Interviewer: What is the target, and where does the binder sit?

Designer: It is a bacterial transcriptional regulator of the HxlR family. A 65-residue minibinder lies across a site made of helices, strands and a proline-rich loop. All structures and outcomes here are computed predictions, not measurements.

Interviewer: The target sequence is: MTSNPPVWNVMLDTCPSRTSLARIANKWTAMIVIALSEGPARFGTVRHAVGGISGKVLASTLRDLERDGILTRTAFDEMPPRVEYELTPLGQTLREPLMALGLWAEQHIEEVLGARDAFDDRRSDETGSTPESEKLPRRGL

The binder starts as: PNISEEDQKIINAGIKAILEVKDPPSEEIKEIVRESKEVVKKYFGKDSKIQINFLDIAEYVLLLN

Predicted structure:
């Protein structure tokens, strides 16, 4: 007994594919998938590979990815058990799109920051803020 | 290492807790694991397989909501 799967469309507000898109659009998901791309890893290894992630965010994100079938958590027969996380075949399909997004970010960040600075400078000029860049102003990048 | 009887009981309880954890863990389970984490760190070095394995699970358990 089977039914034809519906044609899903992320542009529709009722489409459940939006929930998967929202989860994988999370930057931590991208970094965790990239960290696991070279093979299984334990919690501490993933935490160190994803700079800046808190343990709380890592734990909850790993649980959510496991729940969605993107990775598996395996406890090996040791005492205490060694626990490793590994991408499933479904999770492996995310490597290329997420690496492409990371690459885009890395390749274009200077242009993005430049645009951001220009936007912020225009707002400062519009508000009458003092432009003291010549005196070593400490502008953010 | 010479582990005291009291500390050995704490470690054993923590090992049992990380093996039996249900998702999400209860606050009772978290307290057992939290105490055991500190005792494991007291007796084992950072490169110890026992500490590495225990802490990987303990940190996951303690931080999961």
């Amino acid at each position: 007994m089977t039914s034809n799967p519906p044609v899903w469309n992320v542009m529709l507000d009722t489409c459940p594919s939006r929930t998967s898109l929202a989860r994988i659009a999370n930057k931590w998901t991208a970094m965790i998938v990239i960290a696991l791309s070279e093979g299984p890893a334990r919690f501490g290894t993933v935490r160190h590979a994803v700079g800046g992630i808190s343990g709380k965010v890592l734990a909850s994100t790993l649980r959510d990815l496991e729940r969605d079938g993107i990775l598996t958590r395996t406890a090996f027969d040791e005492m205490p058990p060694r626990v490793e996380y590994e991408l499933t075949p479904l999770g492996q399909t995310l490597r290329e799109p997420l690496m492409a997004l990371g690459l885009w970010a890395e390749q274009h960040i200077e242009e993005v920051l430049g645009a951001r600075d220009a936007f912020d400078d225009r707002r400062s000029d519009e508000t009458g803020s003092t432009p003291e860049s010549e005196k070593l102003p400490r502008r953010g990048l | 290492p010479n582990i005291s009887e009291e500390d050995q009981k704490i470690i054993n309880a923590g090992i049992k807790a990380i093996l039996e954890v249900k998702d999400p863990p209860s606050e009772e389970i978290k307290e057992i694991v939290r105490e055991s984490k500190e005792v494991v760190k007291k007796y084992f070095g950072k490169d110890s397989k026992i500490q590495i394995n225990f802490l990987d699970i303990a940190e996951y358990v303690l931080l999961l909501n």

Each trial is compared with the parent sequence, the best binder so far. How does a variant with I57->Y and L64->Y bind?

Designer: Binder I57, in helix 3, rests on target P81 and V83, and L64, just past that helix, on target A59 and R63. The variant is predicted to bind more weakly. It has no reliable pose, so crowding by the larger rings is only a guess.

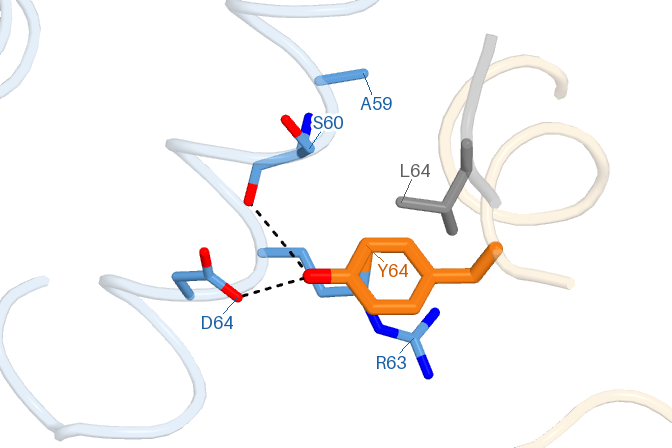
L64->Y near target A59 and R63, with the old side chain gray, the new one orange and target residues blue. These views use one predicted model apiece and draw its polar contacts as dashes; a bond that most other predictions lack is treated as absent in the text.

Interviewer: Do D23->N and E59->V raise, lower or preserve binding?

Designer: Binder loop residue D23 forms a salt bridge with target R63, while E59 in helix 3 pairs with target R47 and touches F43. Predicted binding drops sharply, with no dependable pose. Both charges disappear, but their effects cannot be separated here.

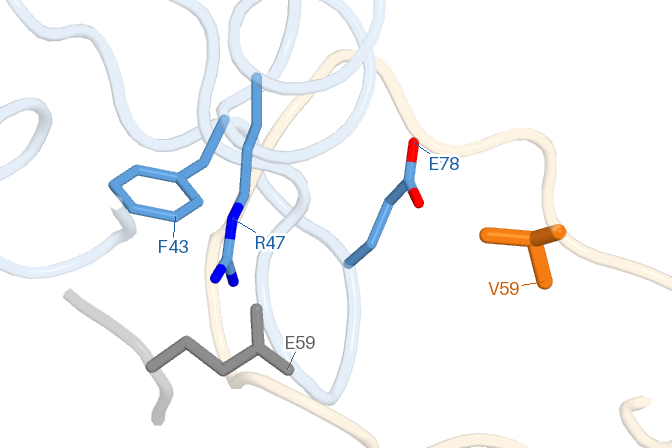
E59->V overlaid on the parent pose, near target F43 and R47.

Interviewer: Should I prioritize L63->N?

Designer: Binder L63, late in helix 3, lies against target G55 and K56. Not as a single substitution: predicted binding falls greatly. The pose is uncertain, though a smaller, polar side chain may give up packing that this parent sequence needs.

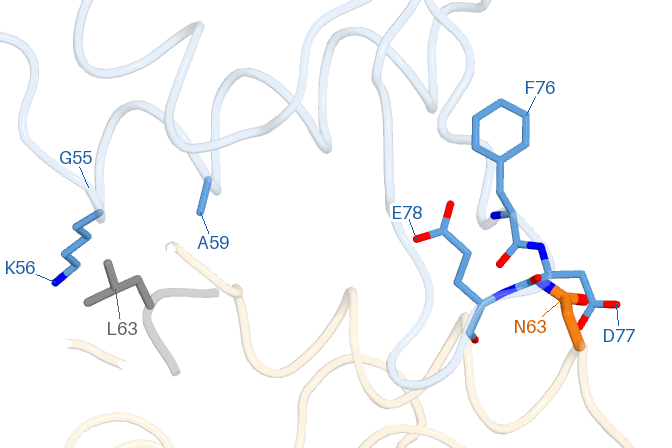
L63->N overlaid on the parent pose, near target G55, K56 and A59.

Interviewer: Is I50->Y together with L63->N favourable?

Designer: Binder I50, early in helix 3, touches target P80, and L63 meets target G55 and K56. The pair is predicted to be highly favourable and enters the parent sequence. Y50 covers target M79 as well as P80, while N63 keeps leucine's neighbours and hydrogen-bonds to the target K56 backbone. Since L63->N alone does poorly, tyrosine makes the difference in this setting, perhaps anchoring the helix so that asparagine can find its partner.

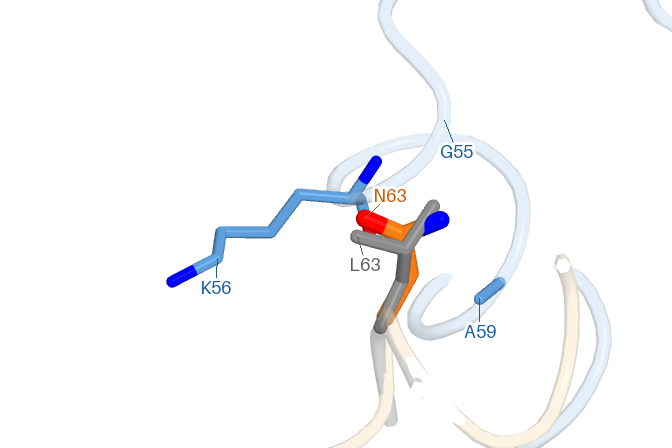
L63->N beside target G55, K56 and A59.

Interviewer: How does the N12->D variant compare?

Designer: Binder N12, in helix 1, has no lasting target contact. The variant is predicted to bind more tightly and is carried forward. D12 has no lasting contact either, so contacts don't explain the gain. Its negative charge might suit the arginine-rich site from a distance.

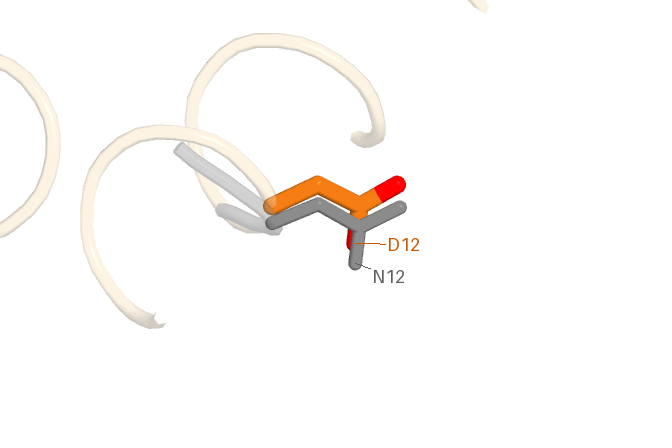
N12->D, with no target residue close enough to draw.

Interviewer: What do D23->E and I52->L do to binding?

Designer: Binder D23 both lies against and pairs with target R63, and I52 in helix 3 touches target R42. They lower predicted binding. E23 keeps the salt bridge without the packing, and L52 trades its packing for a backbone hydrogen bond to target R42, which binder N53 also bonds. The new bonds may not repay the lost fit.

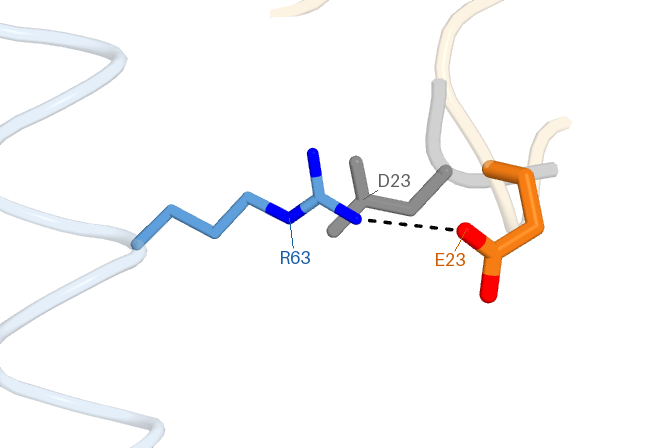
D23->E beside target R63.

Interviewer: Should I prioritize K41->E, K46->E and E59->Q together?

Designer: Binder K41 in helix 2 and K46 in a loop make no steady target contact, whereas E59 meets target F43 and R47. No, predicted binding falls steeply, and no pose is trustworthy. Losing the R47 salt bridge may matter in this parent sequence, but three charges change at once.

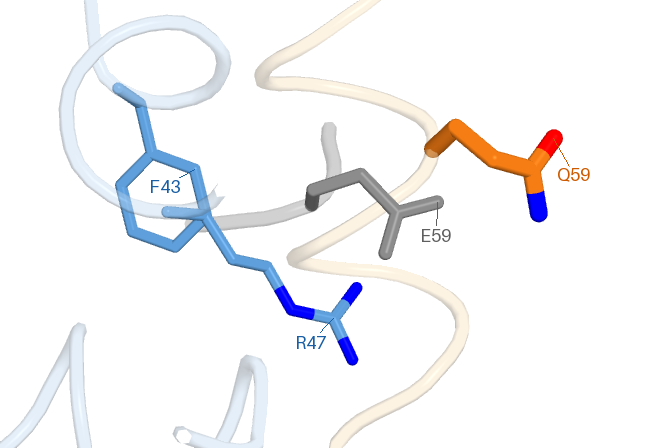
E59->Q with target F43 and R47.

Interviewer: Is the combination Y50->F, N53->I and N63->G favourable?

Designer: Binder Y50 covers target M79 and P80, and N63 bonds to the target K56 backbone. Binder N53, also in helix 3, nestles against target P80, P81 and R82, hydrogen-bonding to E78 and the P80 backbone. The prediction is very unfavourable, with no settled pose. Isoleucine and glycine cannot make those side-chain bonds, and glycine may also loosen the helix.

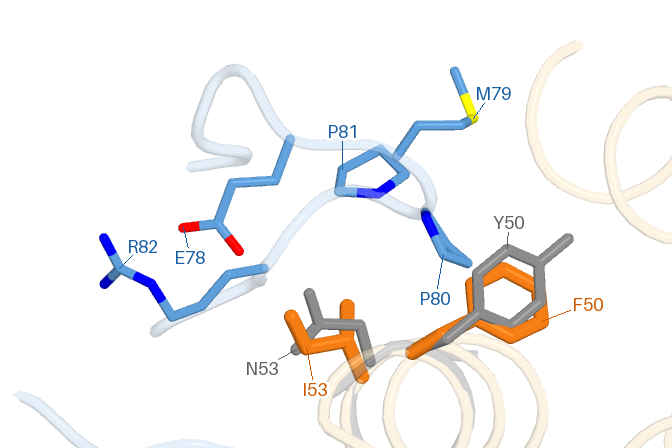
N53->I and Y50->F overlaid on the parent pose, along target E78 to R82.

Interviewer: How does the variant with only E59->Q bind?

Designer: Binder E59 leans on target F43 and pairs with R47. The variant is predicted to bind far more weakly, and its placement is unclear. Glutamine has similar size but no charge, suggesting that this parent sequence depends on the salt bridge.

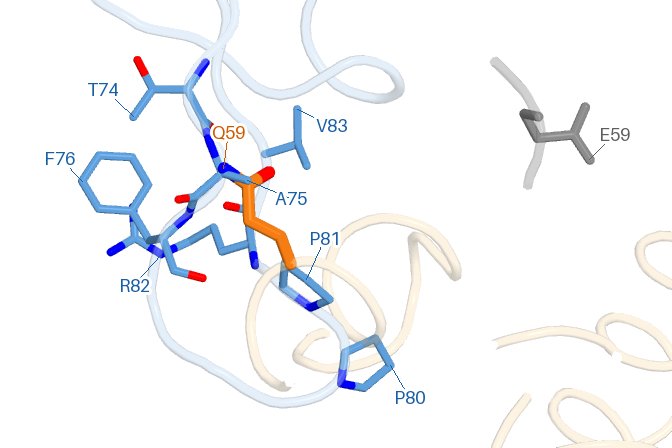
E59->Q overlaid on the parent pose, with target T74 to F76 and P80 to V83.

Interviewer: Consider E31->K, I57->Q and E59->Q. Do they raise, lower or preserve binding?

Designer: Binder E31, in helix 2, has no steady target partner. I57 touches target P81 and V83, and E59 target F43 and R47. Together they raise predicted binding, and all three join the parent sequence.

Q57 stays on target V83 and hydrogen-bonds to R73 and Y85, while Q59 keeps target F43 and hydrogen-bonds to R47. The backbones of binder I18 and K22 now bond to target R73 and R63, respectively. Target R42 gains a bond from binder N53 but loses binder I52's packing and D56's salt bridge, and binder L19 leaves target M79. The new polar network plausibly makes the charge at position 59 dispensable, although Q57 and K31 are not tested apart.

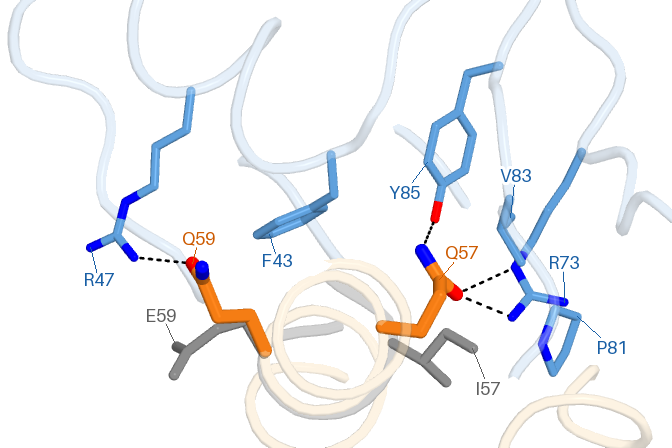
I57->Q and E59->Q among target F43, R47, R73, V83 and Y85.

Interviewer: Should I prioritize Y60->I?

Designer: Binder Y60, in helix 3, sits among target F43, A59, R73 and Y85. No, predicted binding falls heavily. I60 reaches only target F43 and V83, and the backbone bonds from binder I18 and K22 vanish, although Q57 gains a bond to the target P81 backbone. Isoleucine probably cannot fill the ring's space.

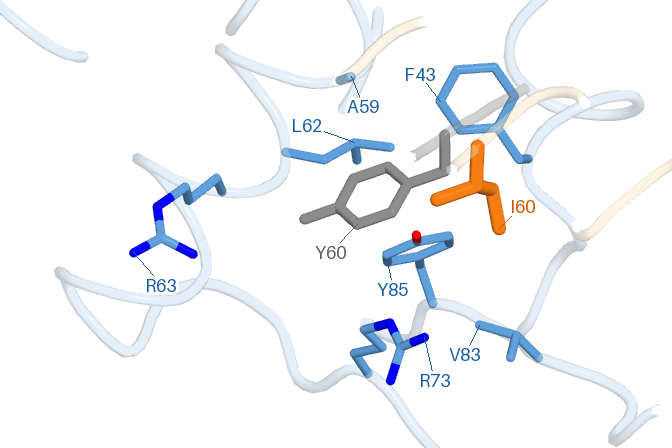
Y60->I among target F43, A59, R73, V83 and Y85.

Interviewer: Are Y50->N, N53->Q and Q57->V favourable together?

Designer: Binder Y50 and N53 hold the target loop around P80, and Q57 bonds to target R73 and Y85. They are predicted to be strongly unfavourable, leaving no credible pose. The lost ring, the longer amide or valine's lack of a polar group could each contribute.

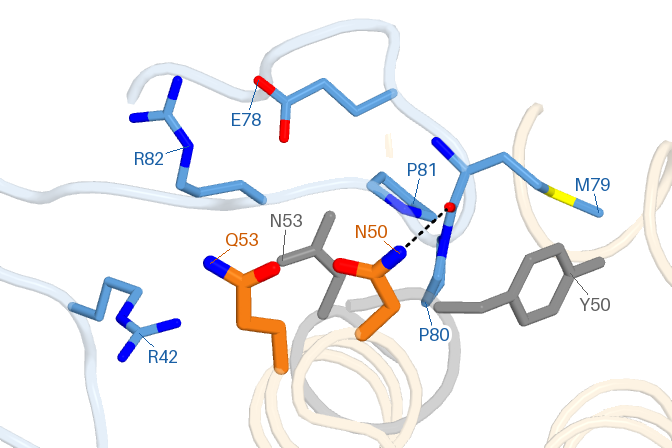
N53->Q and Y50->N near target R42 and E78 to R82.

Interviewer: How does a variant with P24->F and Q57->E compare?

Designer: Binder loop residue P24 touches target R63, and Q57 meets target R73, V83 and Y85. Modelled binding is much weaker. Yet F24 still touches R63, and E57 keeps all three partners, now forming a salt bridge with R73. Binder D56 regains its bridge to target R42 but loses hold of F43. That shift may be costly, though the contacts give no clear explanation.

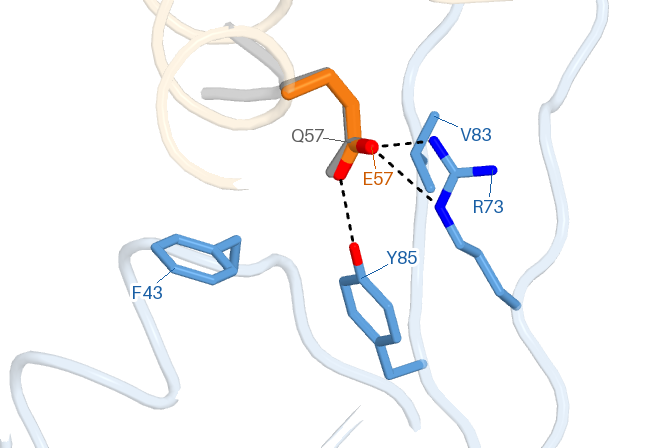
Q57->E with target F43, R73, V83 and Y85.

Interviewer: Do I18->L, K37->I and Q59->D raise, lower or preserve binding?

Designer: Binder I18, in helix 1, bonds through its backbone to target R73. K37 in helix 2 has no regular contact, and Q59 meets target F43 and R47. They lower predicted binding greatly. D59 forms a salt bridge with R47 and binder I15 reaches target M79, but the backbone bonds at binder positions 18 and 22 go, as does Q57's bond to target Y85. The shorter aspartate might pull the binder out of position, though either other substitution could be responsible.

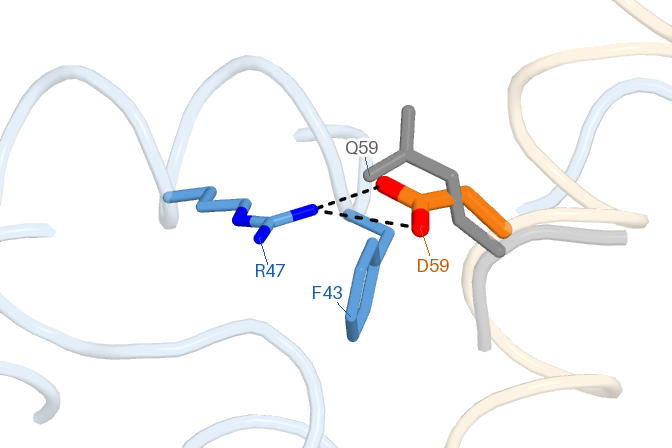
Q59->D beside target F43 and R47.

Interviewer: Should I prioritize D56->E with Q57->L?

Designer: Binder D56, midway along helix 3, touches target R42 and bonds to the F43 and G44 backbone, while Q57 bonds to target R73 and Y85. No, predicted binding falls a long way. E56 gains a salt bridge with R42 but loses the F43 bond. L57 makes only nonpolar contacts, with target P80, P81 and V83, and binder I15, I18 and K22 lose theirs. Well-placed hydrogen bonds seem worth more here than extra packing.

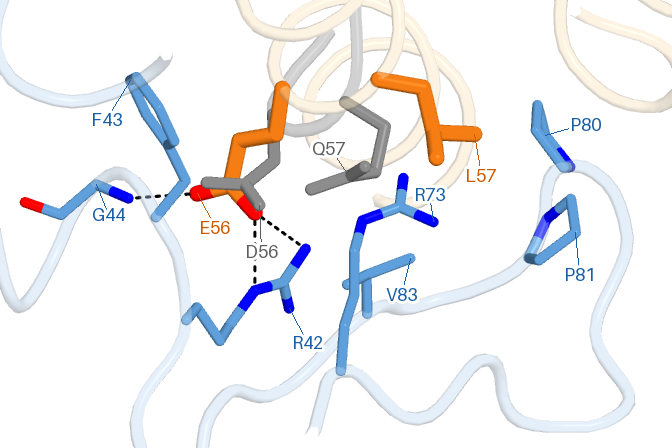
D56->E and Q57->L near target R42, F43, G44, P81 and V83.

Interviewer: Is L19->Y with L64->F favourable?

Designer: Binder L19, in helix 1, touches target P81, and L64 target A59 and R63. The prediction is very unfavourable. Y19 adds target P80 and a bond to the P81 backbone, but F64 loses target A59. Binder I18 and K22 lose their bonds, and Y60 parts from target R73. The bulkier rings may wedge the surfaces apart.

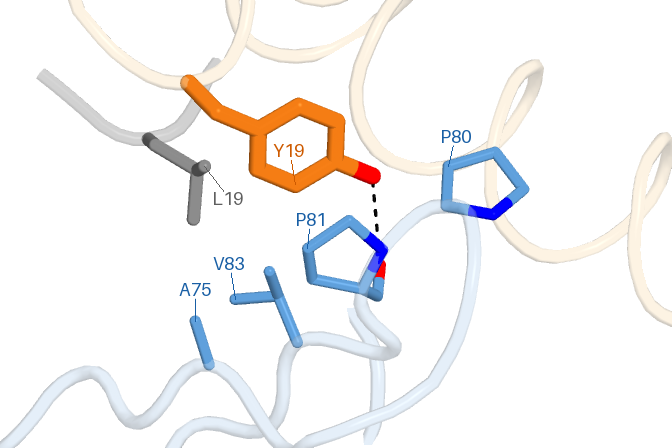
L19->Y near target A75, P80, P81 and V83.

Interviewer: How does the variant with D23->N alone bind?

Designer: Binder D23 forms a salt bridge with target R63. The variant is predicted to bind about as well as the parent sequence, which stays unchanged. N23 lies against R63, while binder K22 loses its backbone bond. The charge appears dispensable here, which points toward E59->V in the earlier pairing, although that parent sequence differs.

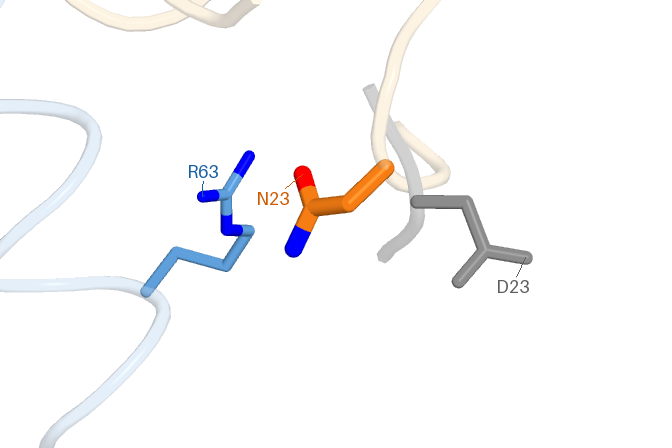
D23->N beside target R63.

Interviewer: What do K22->I and P24->G do to binding?

Designer: Both binder loop residues meet target R63, K22 through a backbone bond and P24 by packing. They lower predicted binding. I22 only grazes R63 and G24 makes no lasting contact, although binder V21 picks up a backbone bond to it. Replacing rigid proline with glycine may leave the loop too mobile.

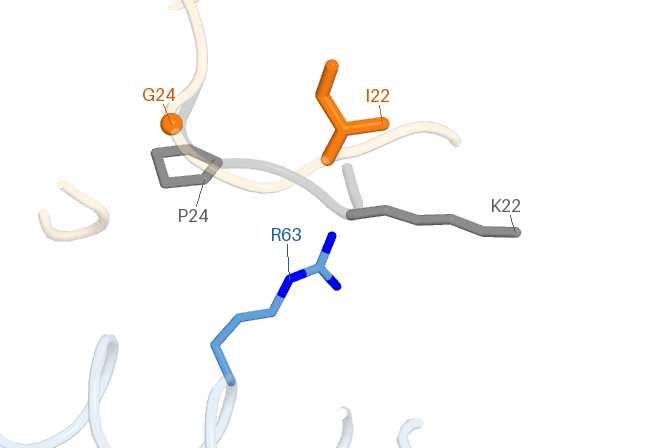
K22->I and P24->G beside target R63.

Interviewer: Which design is best overall?

Designer: The one carrying N12->D, E31->K, I50->Y, I57->Q, E59->Q and L63->N. It is predicted to bind far better than the start, with a confidently modelled interface. Its sequence is: PNISEEDQKIIDAGIKAILEVKDPPSEEIKKIVRESKEVVKKYFGKDSKYQINFLDQAQYVLNLN

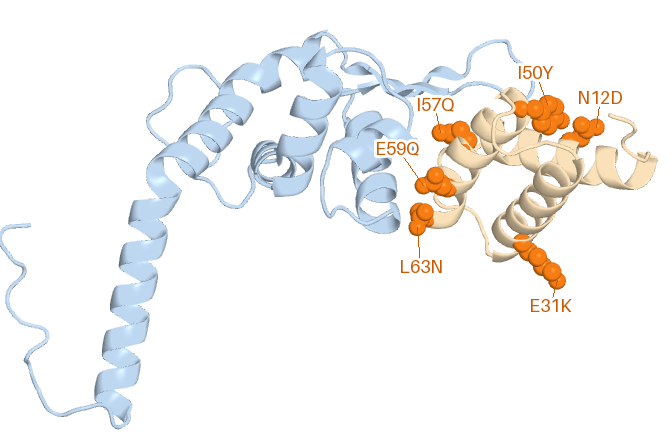
The final complex, with the target pale blue, the binder pale orange and side chains that differ from the start as orange spheres.

Interviewer: What does this target want from a binder?

Designer: The predictions favour an interface carried by binder helix 3, with two aromatic anchors: Y50 on target M79 and P80, and Y60 among target F43, R73 and Y85. Around them they favour polar side chains of suitable reach. Binder N53 bonds to the target's proline-rich loop, D56 to the target F43 and G44 backbone, and Q57 to target R73 and Y85, though the evidence for these comes from combined substitutions. Leucines at binder positions 19 and 64 add compact packing, and the binder loop at 22 to 24 holds target R63.

The predictions argue against shrinking Y60, and against combinations that put rings at 19 or 64, introduce glycine at the interface or strip out those hydrogen bonds. An added salt bridge is no guarantee of improvement. Context also matters: binder N63 and Q59 each sharply lower predicted binding when introduced alone, yet both belong to the best design.